# Fitting an antibody to an arginine-rich surface

Arginine is an awkward partner. Its charged tip is well hydrated, so a binder that covers it must replace the water, while its flat face and long stem invite close packing. This site mixed several arginines with asparagines, a histidine and exposed loop backbone. It belonged to a Micromonospora protein annotated as containing a methylated-DNA-[protein]-cysteine S-methyltransferase DNA-binding domain.

Target: MTNGMRAQWALQARAALIVAAMRRSILTYGELGAAIGISGVGLRNQLRHVLVDVSNECIAHKEPSLAALVVNASTGQPGAGWQDGKVPWHGEVQRVFRYWAGPRGAKKGTADDDSSG

Starting antibody Fv: VH: DVQLQESGPSLVKPSQTLSLTCSVTGDSVTRDDWSWIRKFPGNRLEYMGYVDGDGKTYYNPSLKSRISITRDTSKNQYYLDLNSVTTEDTATYYCANLALEYWGQGTLVTVSA VL: DIVLTQSPATLSVTPGNSVSLSCRASQSVDDYLHWYQQKSHESPRLLIKYASERESGIPSRFRGRGRGTRFRLSINSVETEDFGMYFCQQDGGSTFTFGGGTKLEIK

Computed backbone of the complex, before any changes:
């Protein structure tokens, strides 16, 4: 069991990403770090692990992955850790937005991919 | 597939700057974070630092005053500069991604008068 | 820095037998402990990530376990291709560190 800063950061990152999802917005790694009090050297690696924890929490709650909202500032796309083989990234972002920012009674654990682009 | 290849001199004199290039093929250098690692004689591994997908860097504190990691997105390369080397910097140098999943073949750099 | 202590330094085994390699961290790294194999004149090869997840293509005879400060890599029914160096590596702290390695050699 971890009582360290990583557990606290995972909770804070989840909260920040839920707020972003409710606003239908994405966050850069720098913006997420600023929101939860991580800055400076090592930011990318610390957040890489935090986002694994966030993703696991989403799985446990039967939610779409909030980690999909975190992107590189220079490209607007996720880092190399995102694997499109299971779910296209842009589709997961839309499921996250629909889950948290839906008009009324957003469903938990249900992905809506019926929309065509 | 992502492939990494180190290049640069195999011999560097003390007090000079050790400069290495990592050429990345099979993906854009902007889509991952990229590391330098070295292995000393005697099998001790040391993580040196990385440049992230946005061009920001992390350096091992033990090297902070001497190390610079940069990238050139147009050439799909990233670089190591290690200043003021001594014989204790003799090692095999590897490039790798941040997660240390993909490694170059390694290049031996000897620091000797 | 988080110090990783690997034991034993050398482990001699007859092919077909099973072995267990130890890695101990000076402070908790949760499950951010990874295992690498390195044969002579080759680059390190990732075997296990996050203490227990085998990397794609790694045989099921390799198995990792642990959390916090104590970790083990097990190899069931060692094959001749398994001989070489094994390193643990942590990336949970502010610096990445490696263990000193365990040499797996034929008895």
């Amino acid at each position: 069991m971890t009582n360290g800063m990583r557990a606290q950061w995972a909770l804070q990152a989840r909260a920040a990403l839920i707020v972003a999802a409710m606003r239908r917005s994405i966050l850069t790694y720098g913006e997420l770090g600023a929101a939860i009090g991580i800055s400076g050297v090592g930011l990318r690696n610390q957040l890489r692990h935090v986002l694994v924890d966030v993703s696991n929490e989403c799985i446990a709650h039967k939610e779409p992955s909030l980690a999909a909202l975190v992107v590189n500032a220079s490209t607007g796309q996720p880092g190399a850790g995102w694997q499109d083989g299971k779910v296209p990234w842009h589709g997961e972002v839309q499921r996250v937005f629909r889950y948290w920012a839906g008009p009324r009674g957003a469903k938990k654990g249900t992905a809506d991919d019926d929309s065509s682009g | 597939d992502v492939q990494l290849q180190e290049s640069g001199p195999s011999l560097v004199k003390p007090s000079q700057t050790l400069s290495l290039t990592c050429s990345v093929t099979g993906d854009s250098v902007t889509r991952d974070d990229w590391s330098w690692i070295r292995k000393f004689p005697g099998n001790r591994l040391e993580y040196m630092g990385y440049v992230d997908g946005d061009g920001k860097t992390y350096y091992n504190p033990s090297l902070k005053s001497r190390i610079s990691i940069t990238r050139d997105t147009s050439k799909n390369q990233y670089y190591l500069d290690l200043n003021s080397v001594t014989t204790e910097d003799t090692a095999t140098y590897y490039c790798a991604n941040l997660a240390l999943e993909y490694w170059g073949q390694g290049t031996l750099v000897t620091v000797s008068a | 820095d988080i110090v990783l202590t690997q034991s034993p330094a050398t482990l001699s085994v007859t092919p077909g037998n099973s072995v267990s390699l130890s890695c101990r961290a000076s402070q908790s790294v949760d499950d951010y402990l990874h295992w690498y194999q390195q044969k002579s004149h080759e680059s390190p090869r990732l075997l296990i990530k996050y203490a227990s997840e085998r990397e794609s293509g790694i045989p099921s005879r390799f198995r990792g376990r642990g959390r916090g400060t104590r970790f083990r890599l097990s190899i069931n029914s060692v094959e001749t291709e398994d001989f070489g160096m094994y390193f643990c590596q942590q990336d949970g702290g502010s610096t990445f560190t490696f263990g000193g390695g365990t040499k797996l050699e034929i008895k």

Nothing here was measured: all structures and binding effects were computational predictions. Numbering runs sequentially along each chain. Antibody residues are labelled VH or VL, and unlabelled residues are the target's. Each variant was built on and compared with the baseline, the best design up to that point.

1. VH p.Tyr58Phe and VH p.Leu98Lys changed a ring resting on Val41 and a leucine against Arg44 and Asn45. The pair was a large predicted loss. No reliable complex emerged, though lysine's positive charge beside Arg44 was a plausible cause.

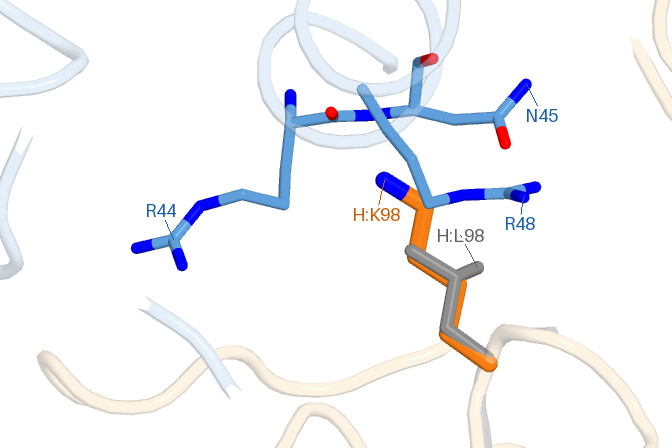
VH p.Leu98Lys is overlaid on the baseline pose near Arg44, Asn45 and Arg48, with the old side chain gray, the new one orange and target residues blue. The close-ups each come from a single predicted structure, whose polar contacts are dashed; a bond that most other predictions lack is treated as absent in the text.

2. VH p.Asp33Asn and VH p.Asp54Tyr removed two salt bridges to Arg44; VH Asp54 had also hydrogen-bonded to Ala73 and Ser74. VH p.Gly53Arg changed another Ser74 partner, and VL p.Tyr32Phe removed a hydroxyl bonded to Arg6. Binding was predicted to weaken sharply. The placement was uncertain, but losing two acids while adding a base probably suited Arg44 poorly.

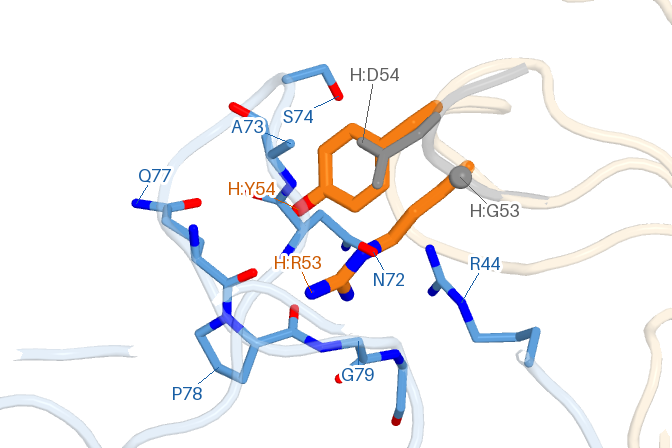
VH p.Asp54Tyr and VH p.Gly53Arg are overlaid on the baseline pose near Arg44 and Asn72 to Ser74.

3. VH p.Asp32Leu, VL p.Asp30Tyr and VL p.Tyr32Thr replaced residues touching, respectively, Ala80, Thr2, and both Arg6 and His49. This variant came out far behind in the prediction, with no settled pose. Threonine may have been too short to stand in for the ring.

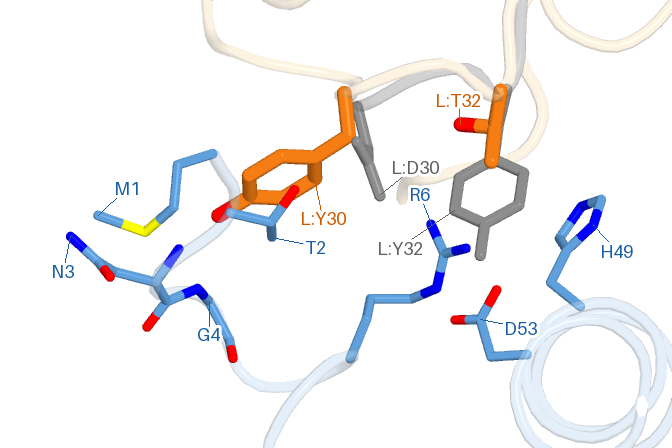
VL p.Asp30Tyr and VL p.Tyr32Thr are overlaid on the baseline pose near Thr2, Arg6 and His49.

4. VH p.Asp32Leu, at the Ala80 contact, was paired with VL p.Gly92Met, where glycine had no steady partner. The result was a predicted gain, and both edits entered the baseline. VH Leu32 still touched Ala80, and VL Met92 made no lasting contact. VH Arg31 traded its hydrogen bond with Ala80 for bonds to Asn72 and Gly79, VH Leu98 reached Arg48, and VH Gly53 lost its Ser74 bond. The benefit may have been indirect.

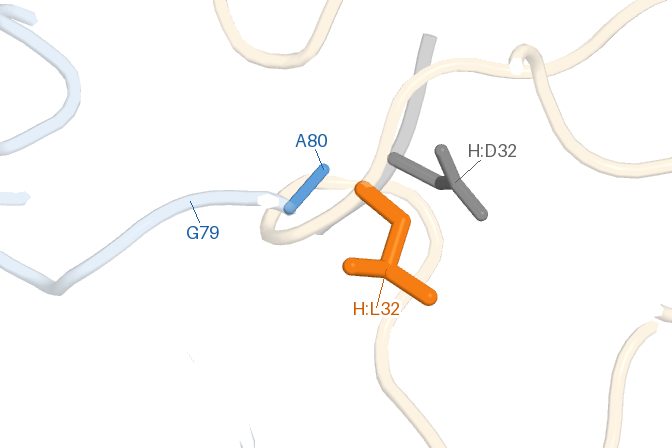
VH p.Asp32Leu is shown with Gly79 and Ala80.

5. VH p.Arg31Val replaced the residue bonded to Asn72 and Gly79, and VH p.Glu101Ser one that only grazed Gln83. Together they were predicted to be very harmful. No dependable structure showed why, although valine could not have supplied arginine's side-chain hydrogen bond to the Gly79 backbone.

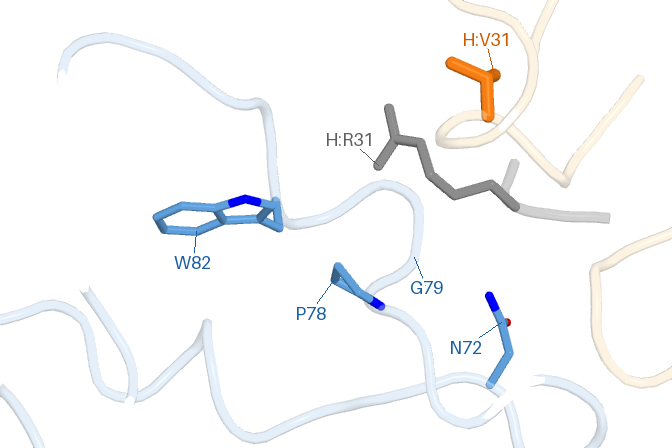
VH p.Arg31Val is overlaid on the baseline pose near Asn72, Pro78 and Gly79.

6. VH p.Asp33Gly and VH p.Asp54Gly deleted two acids paired with Arg44, while VL p.Tyr32Arg replaced the ring against Arg6 and His49. The variant was predicted to bind far more weakly and lacked a convincing pose. Both arginines probably met less favorable charge.

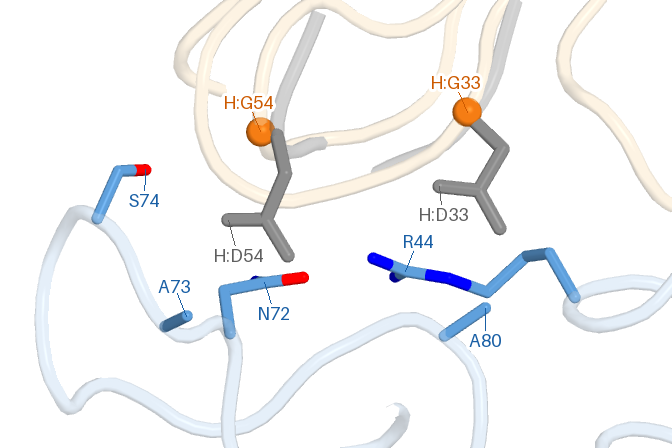
VH p.Asp54Gly and VH p.Asp33Gly are overlaid on the baseline pose near Arg44, Ala73 and Ser74.

7. VL p.Tyr32Phe took away the hydroxyl bonded to Arg6, and VL p.Phe96Arg replaced a ring against Asn45. A large predicted loss followed. The arrangement was unresolved, but another positive charge near Arg48 may have been costly.

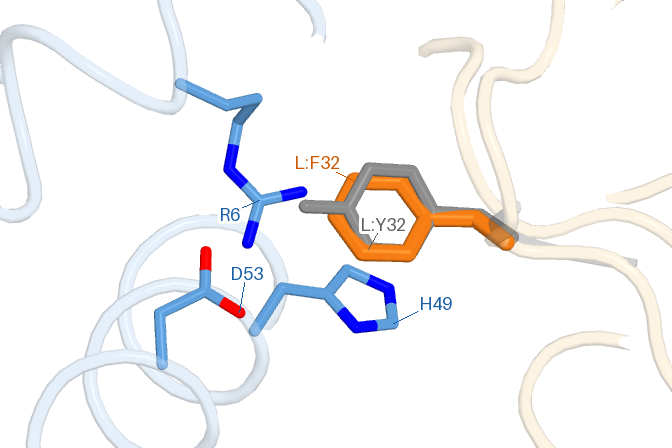
VL p.Tyr32Phe is overlaid on the baseline pose near Arg6 and His49.

8. VL p.Asp30Trp changed a residue now touching Asn3. VL p.Asp91Pro replaced one that formed a salt bridge with Arg48 and hydrogen bonds with Asn45 and His49. The edits were predicted to weaken binding greatly, leaving no credible complex. Proline, with neither a charge nor a backbone NH, was probably a poor substitute.

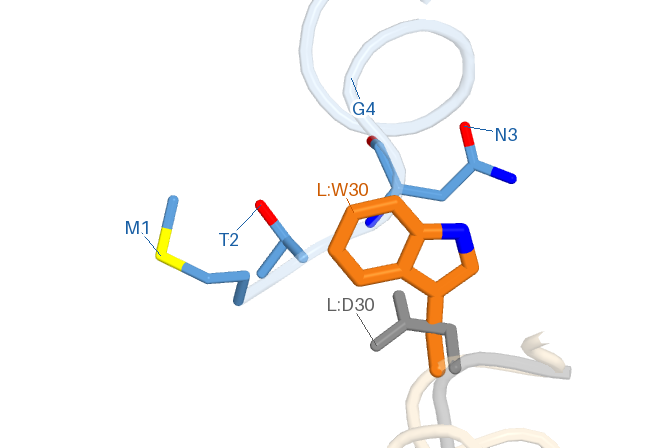
VL p.Asp30Trp is overlaid on the baseline pose near Met1 to Gly4.

9. VH p.Tyr50Trp enlarged a ring on Arg44, VH p.Leu98Ile reshaped the contact with Asn45 and Arg48, and VL p.Asp91Gly removed Arg48's acidic partner. The combination fell far behind in the prediction. With no trustworthy pose, crowding and the missing salt bridge both remained possible explanations.

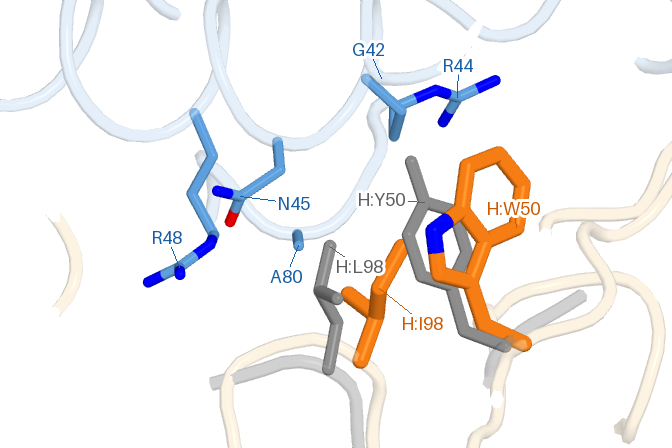
VH p.Tyr50Trp and VH p.Leu98Ile are overlaid on the baseline pose near Arg44, Asn45 and Arg48.

10. VH p.Leu32Asp restored the original residue at Ala80. With it came VH p.Tyr58Phe at Val41, VL p.Phe96His at Asn45, and VL p.Leu33Val, which had no steady partner. The variant was predicted to bind more tightly and became the baseline. VL His96 and the VL Gly93 backbone now hydrogen-bonded to Asn45, plausibly suiting its amide better than packing alone. VH Asp32 and VH Phe58 kept their contacts, VH Leu98 regained Arg44, and VH Arg31 switched back to Ala80. No edit could take sole credit, but the tolerance of VH Phe58 cast further suspicion on the lysine in variant 1.

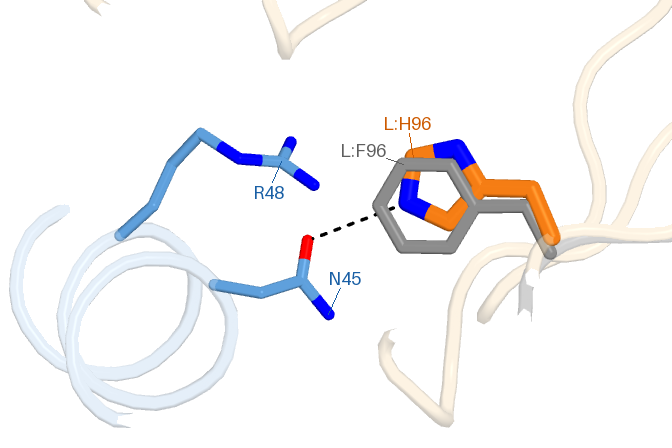
VL p.Phe96His is shown with Asn45 and Arg48.

11. VH p.Gly53Lys added a side chain where glycine had skimmed Arg44, Asn72 and Ser74, and VL p.Tyr32Met replaced the ring on Arg6 and His49. This was predicted to be severely harmful, and no clear pose formed. Lysine may have repelled Arg44, while flexible methionine lacked the ring's flat face.

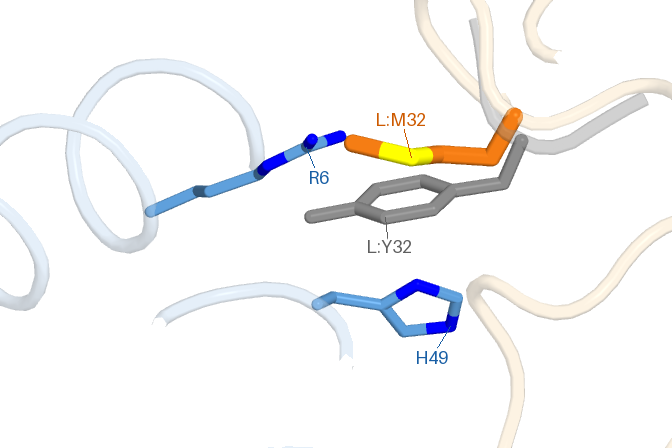
VL p.Tyr32Met is overlaid on the baseline pose near Arg6 and His49.

12. VH p.Thr30Glu changed a contact with Asn72 and Thr75, and VH p.Tyr50Gln removed a ring from Arg44. VL p.Asp31Arg and VL p.Asp91Tyr replaced acids paired with Arg6 and Arg48, respectively. The predicted loss was large. Two lost salt bridges and a reversed charge offered a likely reason, though the geometry stayed uncertain.

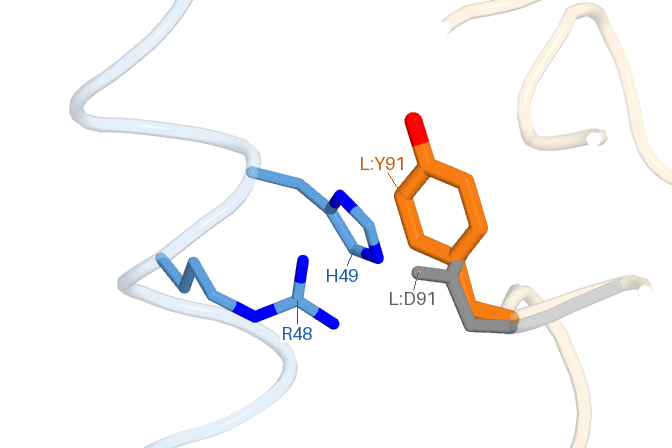
VL p.Asp91Tyr is overlaid on the baseline pose near Arg48 and His49.

13. VL p.Ser94Asp altered a residue brushing Gly42 and Asn45, and VL p.His96Phe undid the histidine bonded to Asn45. Binding was predicted to weaken substantially, with no reliable placement. Earlier baselines had accommodated VL Phe96, so the new acid, or the combination, may have mattered beyond the lost hydrogen bond.

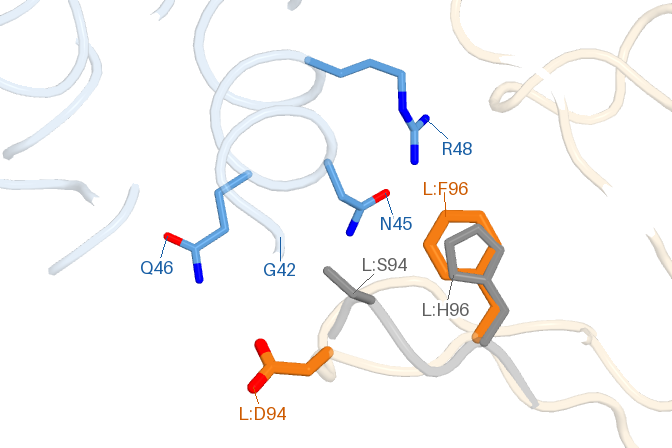
VL p.His96Phe and VL p.Ser94Asp are overlaid on the baseline pose near Gly42, Asn45 and Gln46.

14. VH p.Asp27Asn and VL p.Glu53Thr changed residues without steady target contacts, and VL p.Gly93Glu replaced the glycine whose backbone bonded to Asn45. The set came out ahead in the prediction and was carried forward. VL Glu93 only brushed Asn45 and VH Phe58 left Val41, but VL Asp30 gained a salt bridge to Arg6. That pairing may have helped; the edited residues' own contacts did not explain the result.

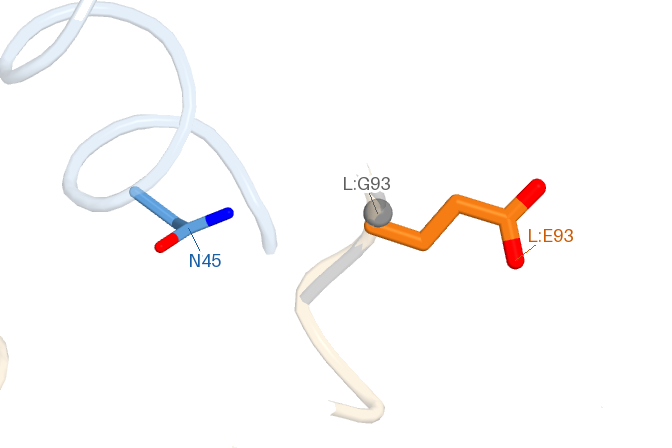
VL p.Gly93Glu is shown with Asn45.

15. VH p.Asp52Arg reversed a charge paired with Arg44. VL p.Tyr50Thr shortened a residue bonded to His49 and resting on Val52, and VL p.Met92Phe changed one now touching Met1. The variant was predicted to bind much more weakly. Its pose was undetermined, with repulsion from Arg44 and lost ring packing as likely contributors.

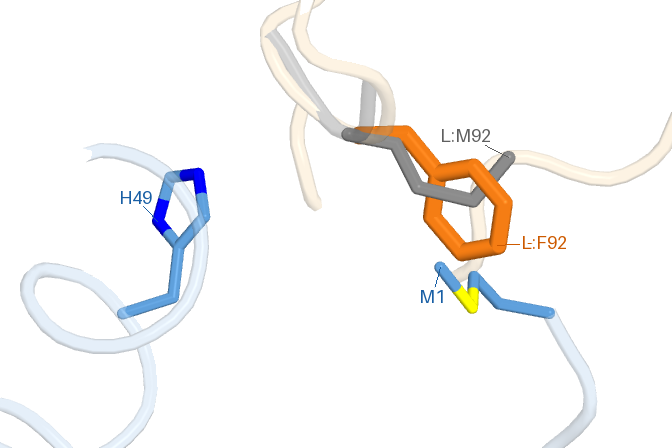
VL p.Met92Phe is overlaid on the baseline pose near Met1 and His49.

16. VH p.Gly53His and VL p.Glu93Leu changed light contacts around Arg44 and Asn45, respectively. VL p.Asp30Glu lengthened an acid paired with Arg6, and VL p.Asp91His replaced the one serving Arg48 and His49. The outcome was a heavy predicted loss without a dependable complex. Histidine could hydrogen-bond, but probably could not replace the negative charge.

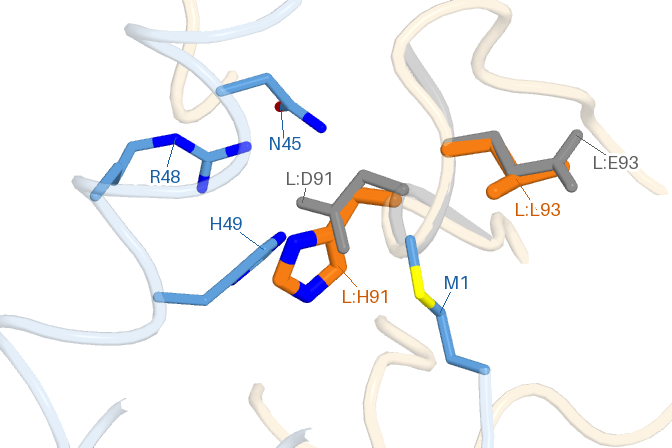
VL p.Asp91His and VL p.Glu93Leu are overlaid on the baseline pose near Asn45, Arg48 and His49.

17. VH p.Asp33Ser, VL p.Asp30Arg and VL p.Asp91Gly removed acids from Arg44, Arg6 and Arg48, respectively, while VL p.Ser94Ile added bulk near Gly42 and Asn45. These edits were predicted to be strongly harmful. No firm pose remained, probably because all three arginines lost a partner at once.

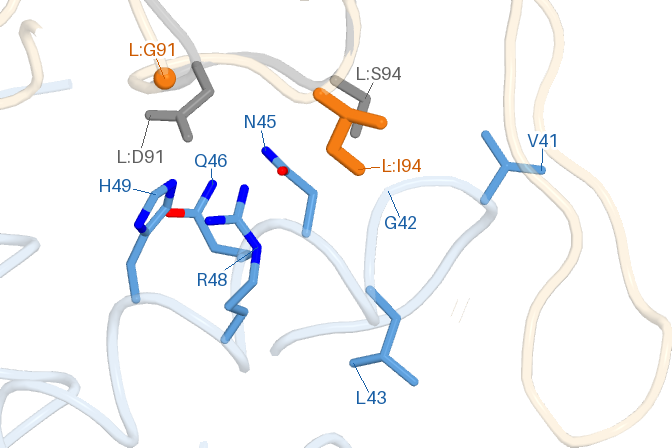
VL p.Asp91Gly and VL p.Ser94Ile are overlaid on the baseline pose near Gly42, Asn45, Arg48 and His49.

Variant 14 was the best overall, with a confidently modelled interface and a large predicted gain over the start. It carried VH p.Asp27Asn and p.Tyr58Phe, plus VL p.Leu33Val, p.Glu53Thr, p.Gly92Met, p.Gly93Glu and p.Phe96His.

Final design: VH: DVQLQESGPSLVKPSQTLSLTCSVTGNSVTRDDWSWIRKFPGNRLEYMGYVDGDGKTFYNPSLKSRISITRDTSKNQYYLDLNSVTTEDTATYYCANLALEYWGQGTLVTVSA VL: DIVLTQSPATLSVTPGNSVSLSCRASQSVDDYVHWYQQKSHESPRLLIKYASTRESGIPSRFRGRGRGTRFRLSINSVETEDFGMYFCQQDMESTHTFGGGTKLEIK

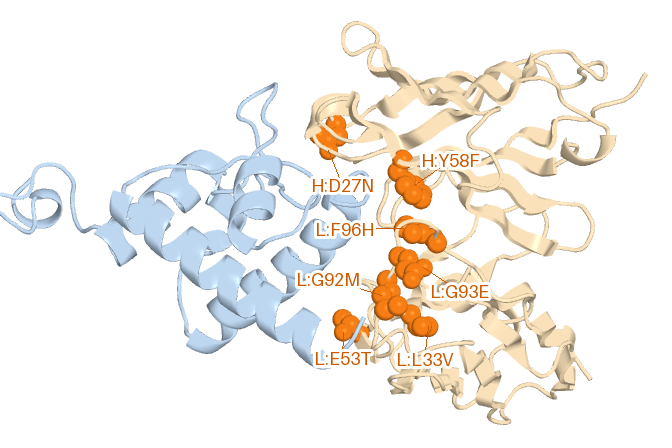
The final complex shows the target in pale blue and the antibody in pale orange, with side chains that differ from the start as orange spheres.

Because edits always came in groups, each position's preference remained an inference. Above all, the predictions favored acids facing the target's arginines: VH Asp33, Asp52 and Asp54 around Arg44, VL Asp91 at Arg48, and VL Asp30 and Asp31 at Arg6. They favored packing beside those charges, with VH Tyr50 on Arg44, VH Leu98 against Arg44 and Arg48, and the rings of VL Tyr32 and Tyr50 at His49.

Polar partners completed the favored interface: VL His96 for Asn45, VH Asp54 for Ala73 and Ser74, and VH Arg31, whose positive charge met Asp84. The changes to avoid, by these predictions, were stripping the paired acids, replacing the tyrosines at His49, enlarging VH Gly53, and adding positive charge beside the target's arginines.